Target, a DUF4760 domain-containing protein from Acinetobacter: MIGWLYAGRFQFISTIKSHSIQALMNSRLSDSYTEKFDSITKAVERLKKTQNNKDCLTEFDNLNTQEKLDLRYVLNFYEYISIGIRNNEFDEFLLKQMMRSQLINTFIYFEKYIEDIQKEQPTALINLIQLAIRWKK

Starting minibinder, 65 residues: MKTLTDEQAEKLARKFAKNFVKRYGLEGIEEELFEQLVEQIHKILKFNSKFGPFIDIEEYLKALQ

Co-folded model of the target and the binder:
Amino acid sequence: MIGWLYAGRFQFISTIKSHSIQALMNSRLSDSYTEKFDSITKAVERLKKTQNNKDCLTEFDNLNTQEKLDLRYVLNFYEYISIGIRNNEFDEFLLKQMMRSQLINTFIYFEKYIEDIQKEQPTALINLIQLAIRWKK
Amino acid sequence: MKTLTDEQAEKLARKFAKNFVKRYGLEGIEEELFEQLVEQIHKILKFNSKFGPFIDIEEYLKALQ
């Protein structure tokens, strides 16, 4: 009985782990997603130079049209991950170890853009926001 | 811009895998499965290191200690 419960627990945990890893691997190794994340990385580097440093907020009007599209795609990926964590489909402990600062810094850099989206779509990206606040603590 | 070396990323991946198995009481996991978990985490950490402005490298380096 104890061995059976241990095997069942391992199989369940392995399934959650597999979903979490697969979600990250699919996004991180996709050529299309990589290009979009590279685009946003370059935009942040550019804005940090013009705004004299770290912890600067990136405002919506400082991104060109293509950068805004690329950013929306990346934010939707983080929202997808955040929904999966909320629904216990992804393992929060493992994901936090690997991507805590990425999620928090994306939220910090683009907080004003997220607010602008929510003016038109009040529930957009709400799971990302809630997760970022929780991981910042 | 400082990034994780391949060796640092592998050590960190192994530590994250150990933390995961400890958290869920899986220390008896078959070695092959554990090494597969380490390998997958390692690949993700190396990929993430490409995106420097979003990574707190000091947080990762602190985790290695």

The site was a largely helical surface of the target. Its hydrophobic residues included Phe10, Ile13, Ile21, Leu24, Met25, Phe93, Leu94 and Met98, along with Phe37, Ile40, Val44 and Tyr109. Among them lay polar residues such as Arg28, Asp91, Gln97, Arg100, Ser101, Gln102 and Asn105.

All structures and effects on binding described here were computed, and none was measured in a laboratory. Each trial mutated the best binder so far, called the parent.

## Trial 1: Leu37Phe

For the Leu37Phe variant, predicted binding strength shrank sharply. Binder Leu37, in helix 2, had made no steady target contact, and with phenylalanine there the complex could not be placed confidently. The rigid ring may have been too bulky for the space between the two proteins.

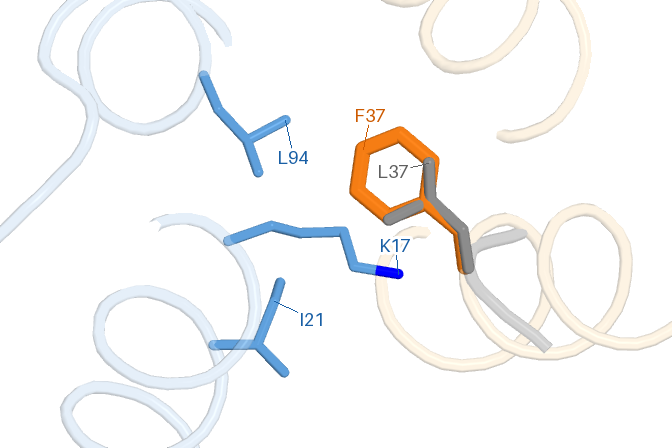
Leu37Phe overlaid on the parent's pose near target Lys17, Ile21 and Leu94, with the old side chain gray, the new one orange and target residues blue. The close-ups each come from a single predicted structure, whose polar contacts are dashed; the discussion ignores those that don't recur across predictions.

## Trial 2: Leu37Met/Ile55Gly/Tyr60Phe

With Leu37Met/Ile55Gly/Tyr60Phe, modelled binding dropped steeply, and no reliable pose emerged. In the parent, binder loop residue Ile55 had rested against target Gln102, and Tyr60 in helix 3 had hydrogen-bonded to the backbone of target Met98. Glycine removed the first side chain and phenylalanine the hydroxyl of the second, but the three mutations' effects could not be separated.

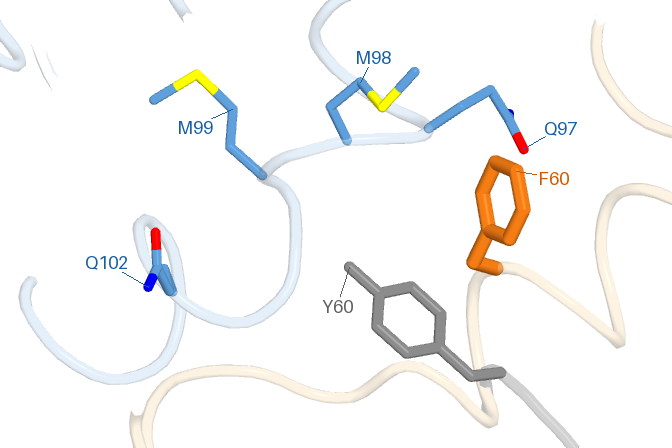
Tyr60Phe with target Gln97, Met98, Met99 and Gln102.

## Trial 3: Glu27Lys

After Glu27Lys, the binder was predicted to hold the target about as tightly as the parent, which was retained. Binder Glu27, in a loop, had only grazed target Tyr6, and lysine found no steady partner. Binder Phe47 traded target Thr34 for Leu29. The tolerated charge reversal suggested that position 27 contributed little.

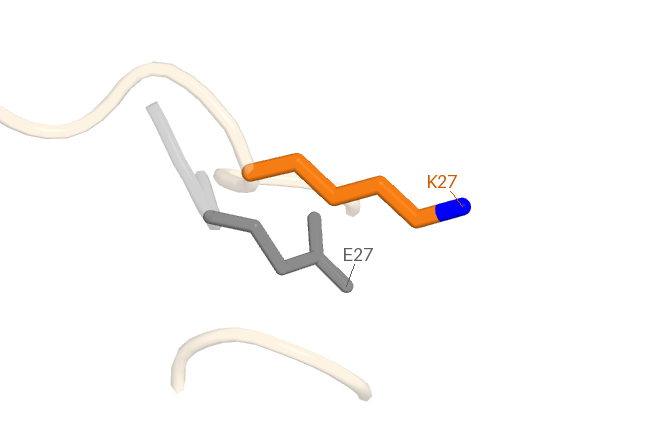
Glu27Lys, with no target residue near enough to draw.

## Trial 4: Phe54Met

Introducing Phe54Met decreased the binder's predicted affinity. From its loop, binder Phe54 had nestled among target Ile40, Thr41, Val44, Gln102, Asn105, Thr106, Tyr109 and Phe110, while its backbone hydrogen-bonded to Ser101, Gln102 and Asn105. Methionine kept only the packing against Val44, Thr106 and Tyr109 and the bond to Asn105. A slim, flexible chain apparently filled this pocket less well than a broad ring.

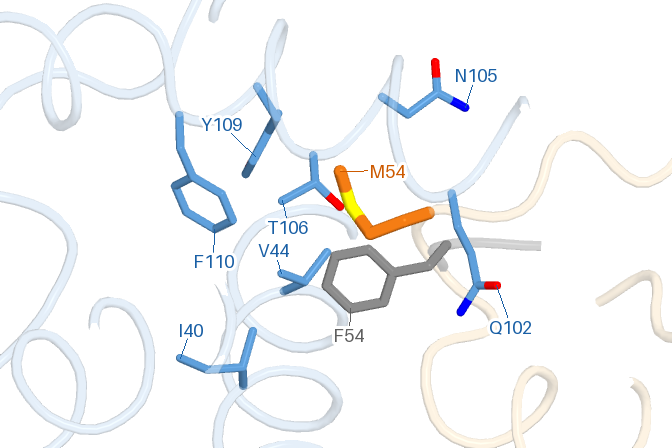
Phe54Met with target Ile40, Val44, Gln102, Asn105, Thr106, Tyr109 and Phe110.

## Trial 5: Tyr60Phe

For Tyr60Phe alone, computed binding strength fell sharply, leaving no trustworthy pose. The mutation removed only the hydroxyl, so the hydrogen bond from binder Tyr60 to the backbone of target Met98 was probably an important anchor. This mutation could by itself have accounted for the loss in trial 2.

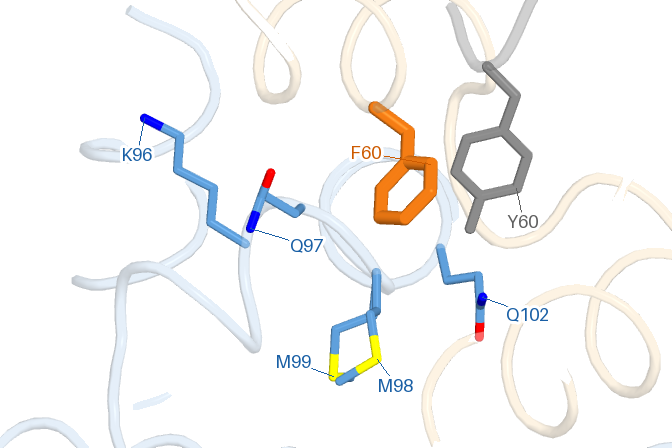
Tyr60Phe overlaid on the parent's pose near target Gln97, Met98, Met99 and Gln102.

## Trial 6: Leu37Tyr

With Leu37Tyr, binding dropped far below the parent's in the model, and the docking was uncertain. Like phenylalanine, tyrosine put a large ring where binder Leu37 had made no steady target contact. The shared result pointed to crowding, which an added hydroxyl would not relieve.

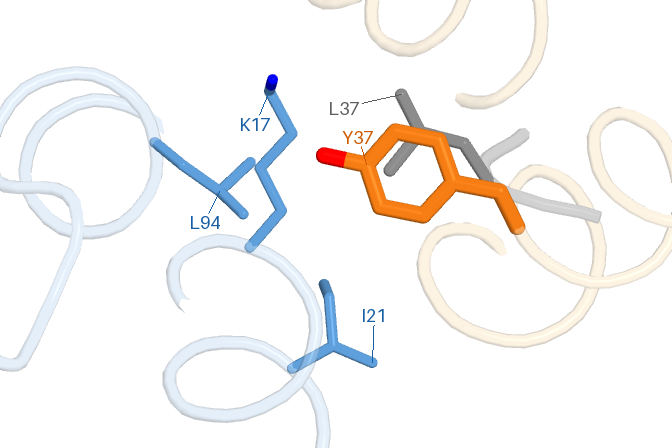
Leu37Tyr with target Lys17, Ile21 and Leu94.

## Trial 7: Phe16Asn/Ile44Val/Asn48Glu

After Phe16Asn/Ile44Val/Asn48Glu, the binder was expected to hold on much more loosely than the parent, and no dependable pose was found. Binder Phe16 in helix 1 had covered target Gln97 and Met98. In helix 2, Ile44 had packed against target Ile21, Leu24, Met25 and Met98, while Asn48 had hydrogen-bonded to target Arg28 and the Met98 backbone. Lost hydrophobic surface and a longer, charged residue at 48 were both plausible causes.

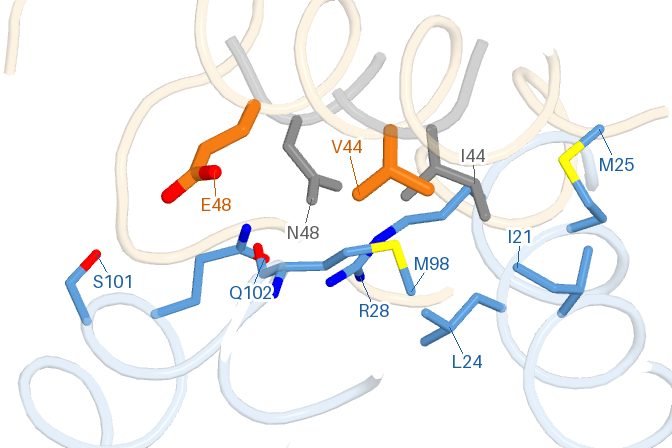
Ile44Val and Asn48Glu overlaid on the parent's pose near target Ile21, Leu24, Met25, Arg28, Met98 and Gln102.

## Trial 8: Arg23Lys/Pro53Val

Introducing Arg23Lys/Pro53Val increased predicted affinity, and this variant became the parent. Binder Lys23 in helix 1 lay against target Phe93, as arginine had. In the loop, Val53 kept proline's packing against target Thr41, Val44 and Glu45 and its backbone hydrogen bond to Tyr109.

Elsewhere, binder Tyr24 gained a backbone hydrogen bond to target Arg9, and Asn48 stopped packing against target Gln102. These small shifts did not clearly explain the gain, and neither mutation could be credited alone.

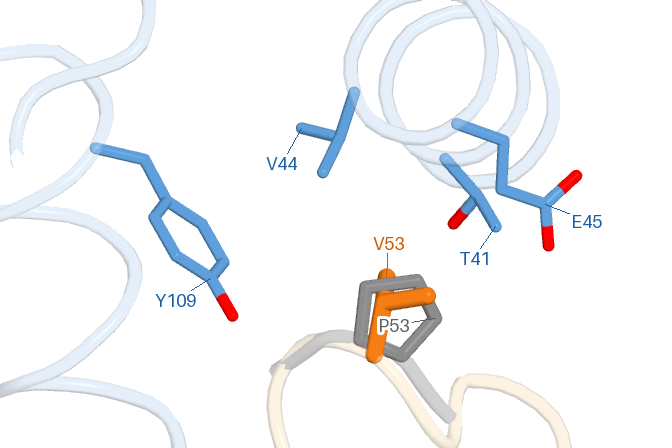
Pro53Val with target Thr41, Val44, Glu45 and Tyr109.

## Trial 9: Leu45Ala/Ile55Leu

For the Leu45Ala/Ile55Leu variant, predicted binding weakened greatly, with no confident placement on the target. In this parent, binder Leu45 in helix 2 had packed against target Met98, whereas Ile55 had only brushed target Ser101 and Asn105. Alanine may have left a gap beside Met98, or leucine's different branching may have disturbed the loop.

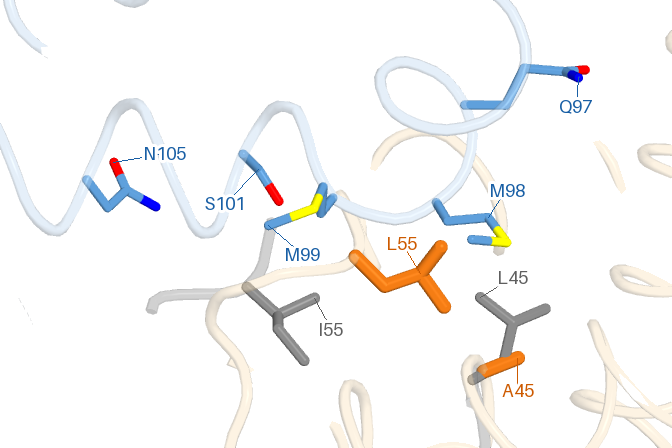
Leu45Ala and Ile55Leu overlaid on the parent's pose near target Gln97, Met98, Ser101 and Asn105.

## Trial 10: Lys23Met/Asp56Ser

With Lys23Met/Asp56Ser, modelled binding dropped heavily, and the pose became unreliable. Binder Lys23 had leaned on target Phe93, and the backbone of loop residue Asp56 had hydrogen-bonded to target Ser101. In principle methionine could still pack and serine offered the same backbone, so the contacts did not explain the loss.

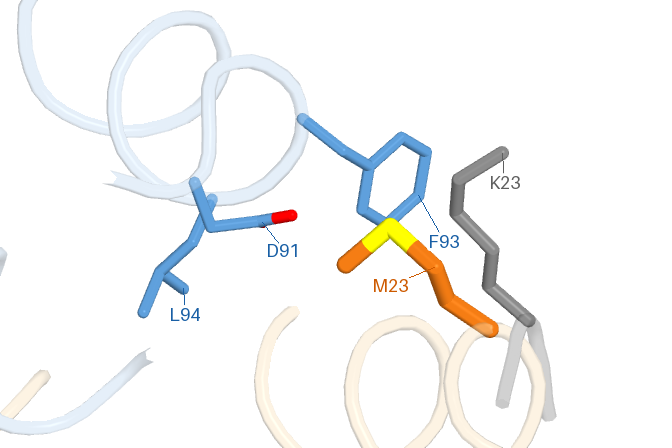
Lys23Met overlaid on the parent's pose near target Asp91, Phe93 and Leu94.

## Trial 11: Leu26Val/Leu37Ile/Phe54Met

After Leu26Val/Leu37Ile/Phe54Met, the predicted grip was far looser than the parent's. Binder loop residue Leu26 had packed against target Phe10 and Ile13, but the shorter valine only skimmed Arg9. Binder Ile29 also lost target Phe10, and Ile37 lost leucine's faint touch on target Ile21.

Binder Met54 kept only its packing against target Thr106 and its backbone bond to Asn105. Phe54Met had already been unfavorable alone, and the loss around target Phe10 may have compounded it.

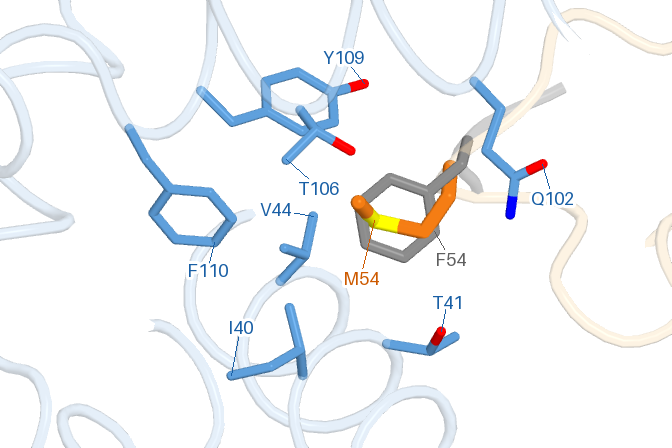
Phe54Met with target Ile40, Thr41, Val44, Gln102, Thr106, Tyr109 and Phe110.

## Trial 12: Glu27Asp/Phe47Asp/Asn48Lys

Introducing Glu27Asp/Phe47Asp/Asn48Lys greatly decreased computed affinity and left the binding mode unresolved. Binder Glu27 had had no steady partner, but Phe47 in helix 2 had packed against target Tyr33, and Asn48 had hydrogen-bonded to the target Met98 backbone. Aspartate removed the aromatic surface, and lysine brought positive charge near target Arg28. Either could have been costly.

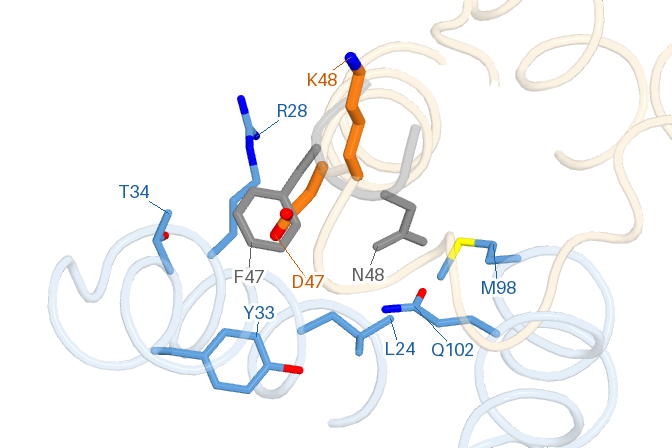
Phe47Asp and Asn48Lys overlaid on the parent's pose near target Arg28, Tyr33, Met98 and Gln102.

## Trial 13: Ile44Val/Phe47Glu

For the Ile44Val/Phe47Glu variant, expected binding strength shrank severely. Binder Val44 still reached target Leu24 and Met98 but lost Ile21 and Met25, and Glu47 replaced the packing against target Tyr33 with no steady contact. Binder Val53 also lost its backbone bond to target Tyr109, although Phe54 gained packing against Asn105. Thinner hydrophobic coverage along helix 2 was a likely cause, with each mutation's share unknown.

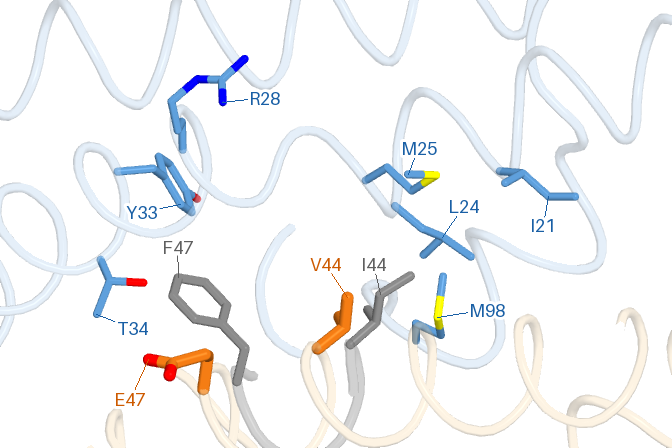
Ile44Val and Phe47Glu with target Ile21, Leu24, Met25, Arg28, Tyr33 and Met98.

## Trial 14: Asp56Gln

With Asp56Gln, predicted binding dropped sharply, and no pose could be trusted. Binder Asp56 had bonded to target Ser101 through its backbone, so any side-chain effect was probably indirect. Aspartate often caps the start of a helix, and here it may have organized the turn into helix 3. That would also fit trial 10, if serine was an inadequate substitute.

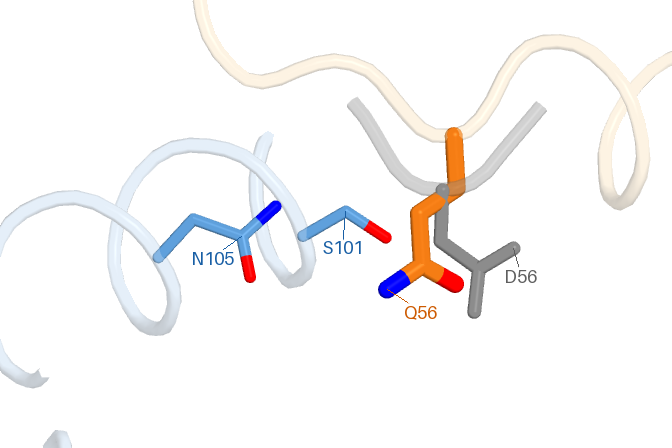
Asp56Gln with target Ser101 and Asn105.

## Trial 15: Leu33Met

After Leu33Met, the modelled hold was about as tight as the parent's, and the mutation was not carried forward. Both side chains packed against target Phe10 from binder helix 2, consistent with their similar size and hydrophobicity. Binder Asn48 regained a hydrogen bond to target Arg28 without evident benefit.

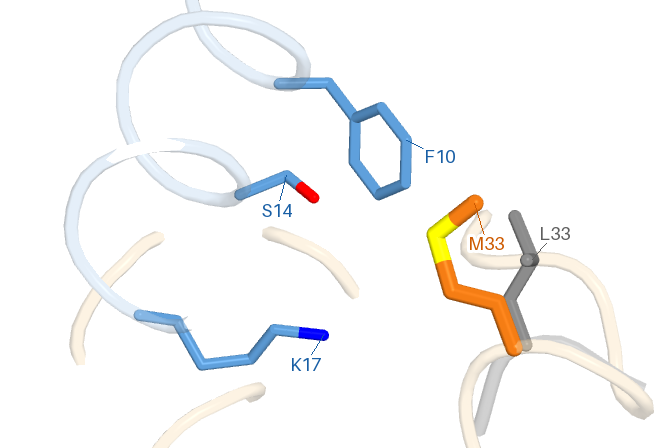
Leu33Met with target Phe10, Ser14 and Lys17.

## Trial 16: Asn48Asp

Introducing Asn48Asp increased predicted affinity, making this variant the new parent. Binder Asn48 had hydrogen-bonded to the target Met98 backbone. Aspartate instead formed a salt bridge with target Arg28, and both hydrogen-bonded to and packed against Gln102.

Binder Leu37, Ile44 and Ile55 gained packing against target Ile21, Arg28 and Gln102, respectively, while the links from binder Tyr24 to target Arg9 and binder Leu45 to target Met98 disappeared. A negative charge with little change in size probably suited the arginine. The longer glutamate had been tried only alongside other mutations, in trial 7.

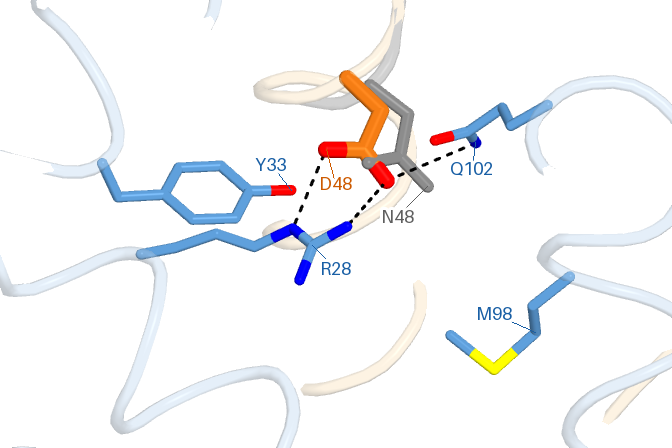
Asn48Asp with target Arg28, Tyr33, Met98 and Gln102.

## Trial 17: Tyr24Met

For the Tyr24Met variant, computed binding strength fell a long way. Binder Tyr24 in helix 1 had packed against target Asp91 and hydrogen-bonded to it, whereas methionine scarcely reached it. New contact between binder Phe20 and that aspartate did not compensate. The carboxylate seemed to need a hydrogen-bond donor, although the loss of the ring may also have mattered.

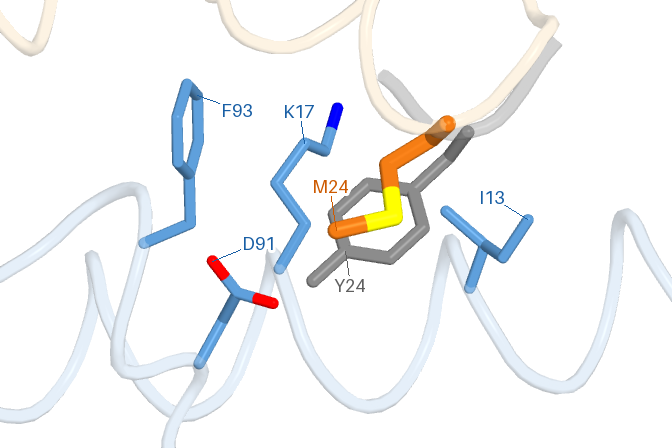
Tyr24Met with target Ile13, Lys17, Asp91 and Phe93.

## Trial 18: Glu30Pro/Leu33Glu/Ile55Val

With Glu30Pro/Leu33Glu/Ile55Val, modelled binding rose, and the variant became the parent. Binder positions 30, in a loop, and 33, in helix 2, had no steady target contact in either design. Val55 packed against target Gln102 as isoleucine had, and binder Tyr24 recovered its backbone bond to target Arg9. Proline may have stiffened the approach to helix 2, but the contacts did not single out a cause.

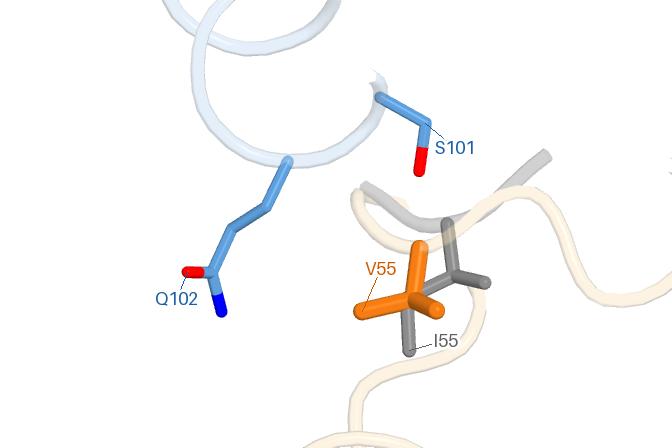
Ile55Val with target Ser101 and Gln102.

## Trial 19: Ile44Thr

After Ile44Thr, the binder was predicted to hold on more loosely than the parent. Threonine kept the contacts with target Leu24, Arg28 and Met98 but lost Ile21 and Met25, just as valine had in trial 13. This patch appeared to favor isoleucine's extra reach and fully hydrophobic surface.

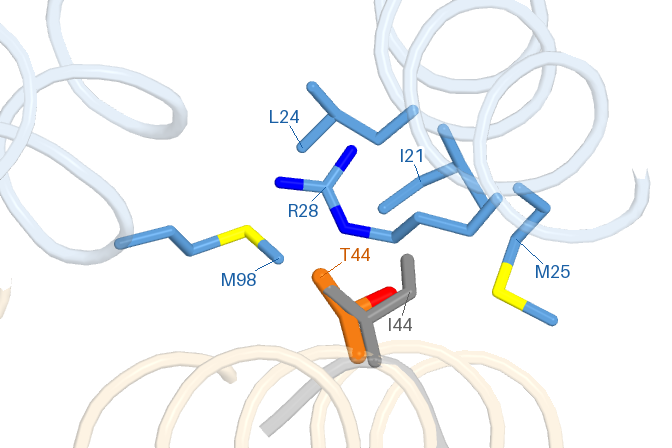
Ile44Thr with target Ile21, Leu24, Met25, Arg28 and Met98.

## The best design and what the predictions favored

The best design came from trial 18 and carried Arg23Lys/Glu30Pro/Leu33Glu/Asn48Asp/Pro53Val/Ile55Val. Its predicted binding was far stronger than the starting binder's, and its interface was modelled with confidence.

Final sequence: MKTLTDEQAEKLARKFAKNFVKKYGLEGIPEEEFEQLVEQIHKILKFDSKFGVFVDIEEYLKALQ

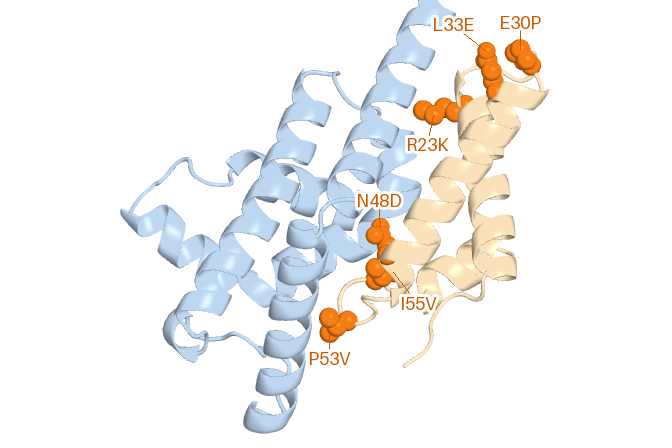
The final complex, with the target pale blue, the binder pale orange and side chains that differ from the start as orange spheres.

The predictions favored a hydrophobic interface secured by specific polar contacts. Single mutations supported a broad aromatic ring at binder position 54, by target Phe37, Ile40 and Thr41, and isoleucine at 44, against target Ile21, Leu24, Met25 and Met98. They also supported tyrosine at 24 for target Asp91, tyrosine at 60 for the target Met98 backbone, aspartate at 48 for target Arg28, and aspartate at 56 beside target Ser101.

Binder Phe16, Leu26 and Phe47 supplied further packing, against target Met98, Phe10 and Tyr33, respectively, but were changed only in combinations. Binder Phe20, lying against target Ile13 and Leu94, was never mutated. Positions 27 and 33 tolerated change, and valine was accommodated at 53 and 55.

The predictions argued against aromatic rings at binder position 37, smaller side chains at 44, methionine at 24 or 54, glutamine at 56 and loss of the hydroxyl at 60. With less certainty, they also argued against acidic residues at 47 and a positive charge facing target Arg28.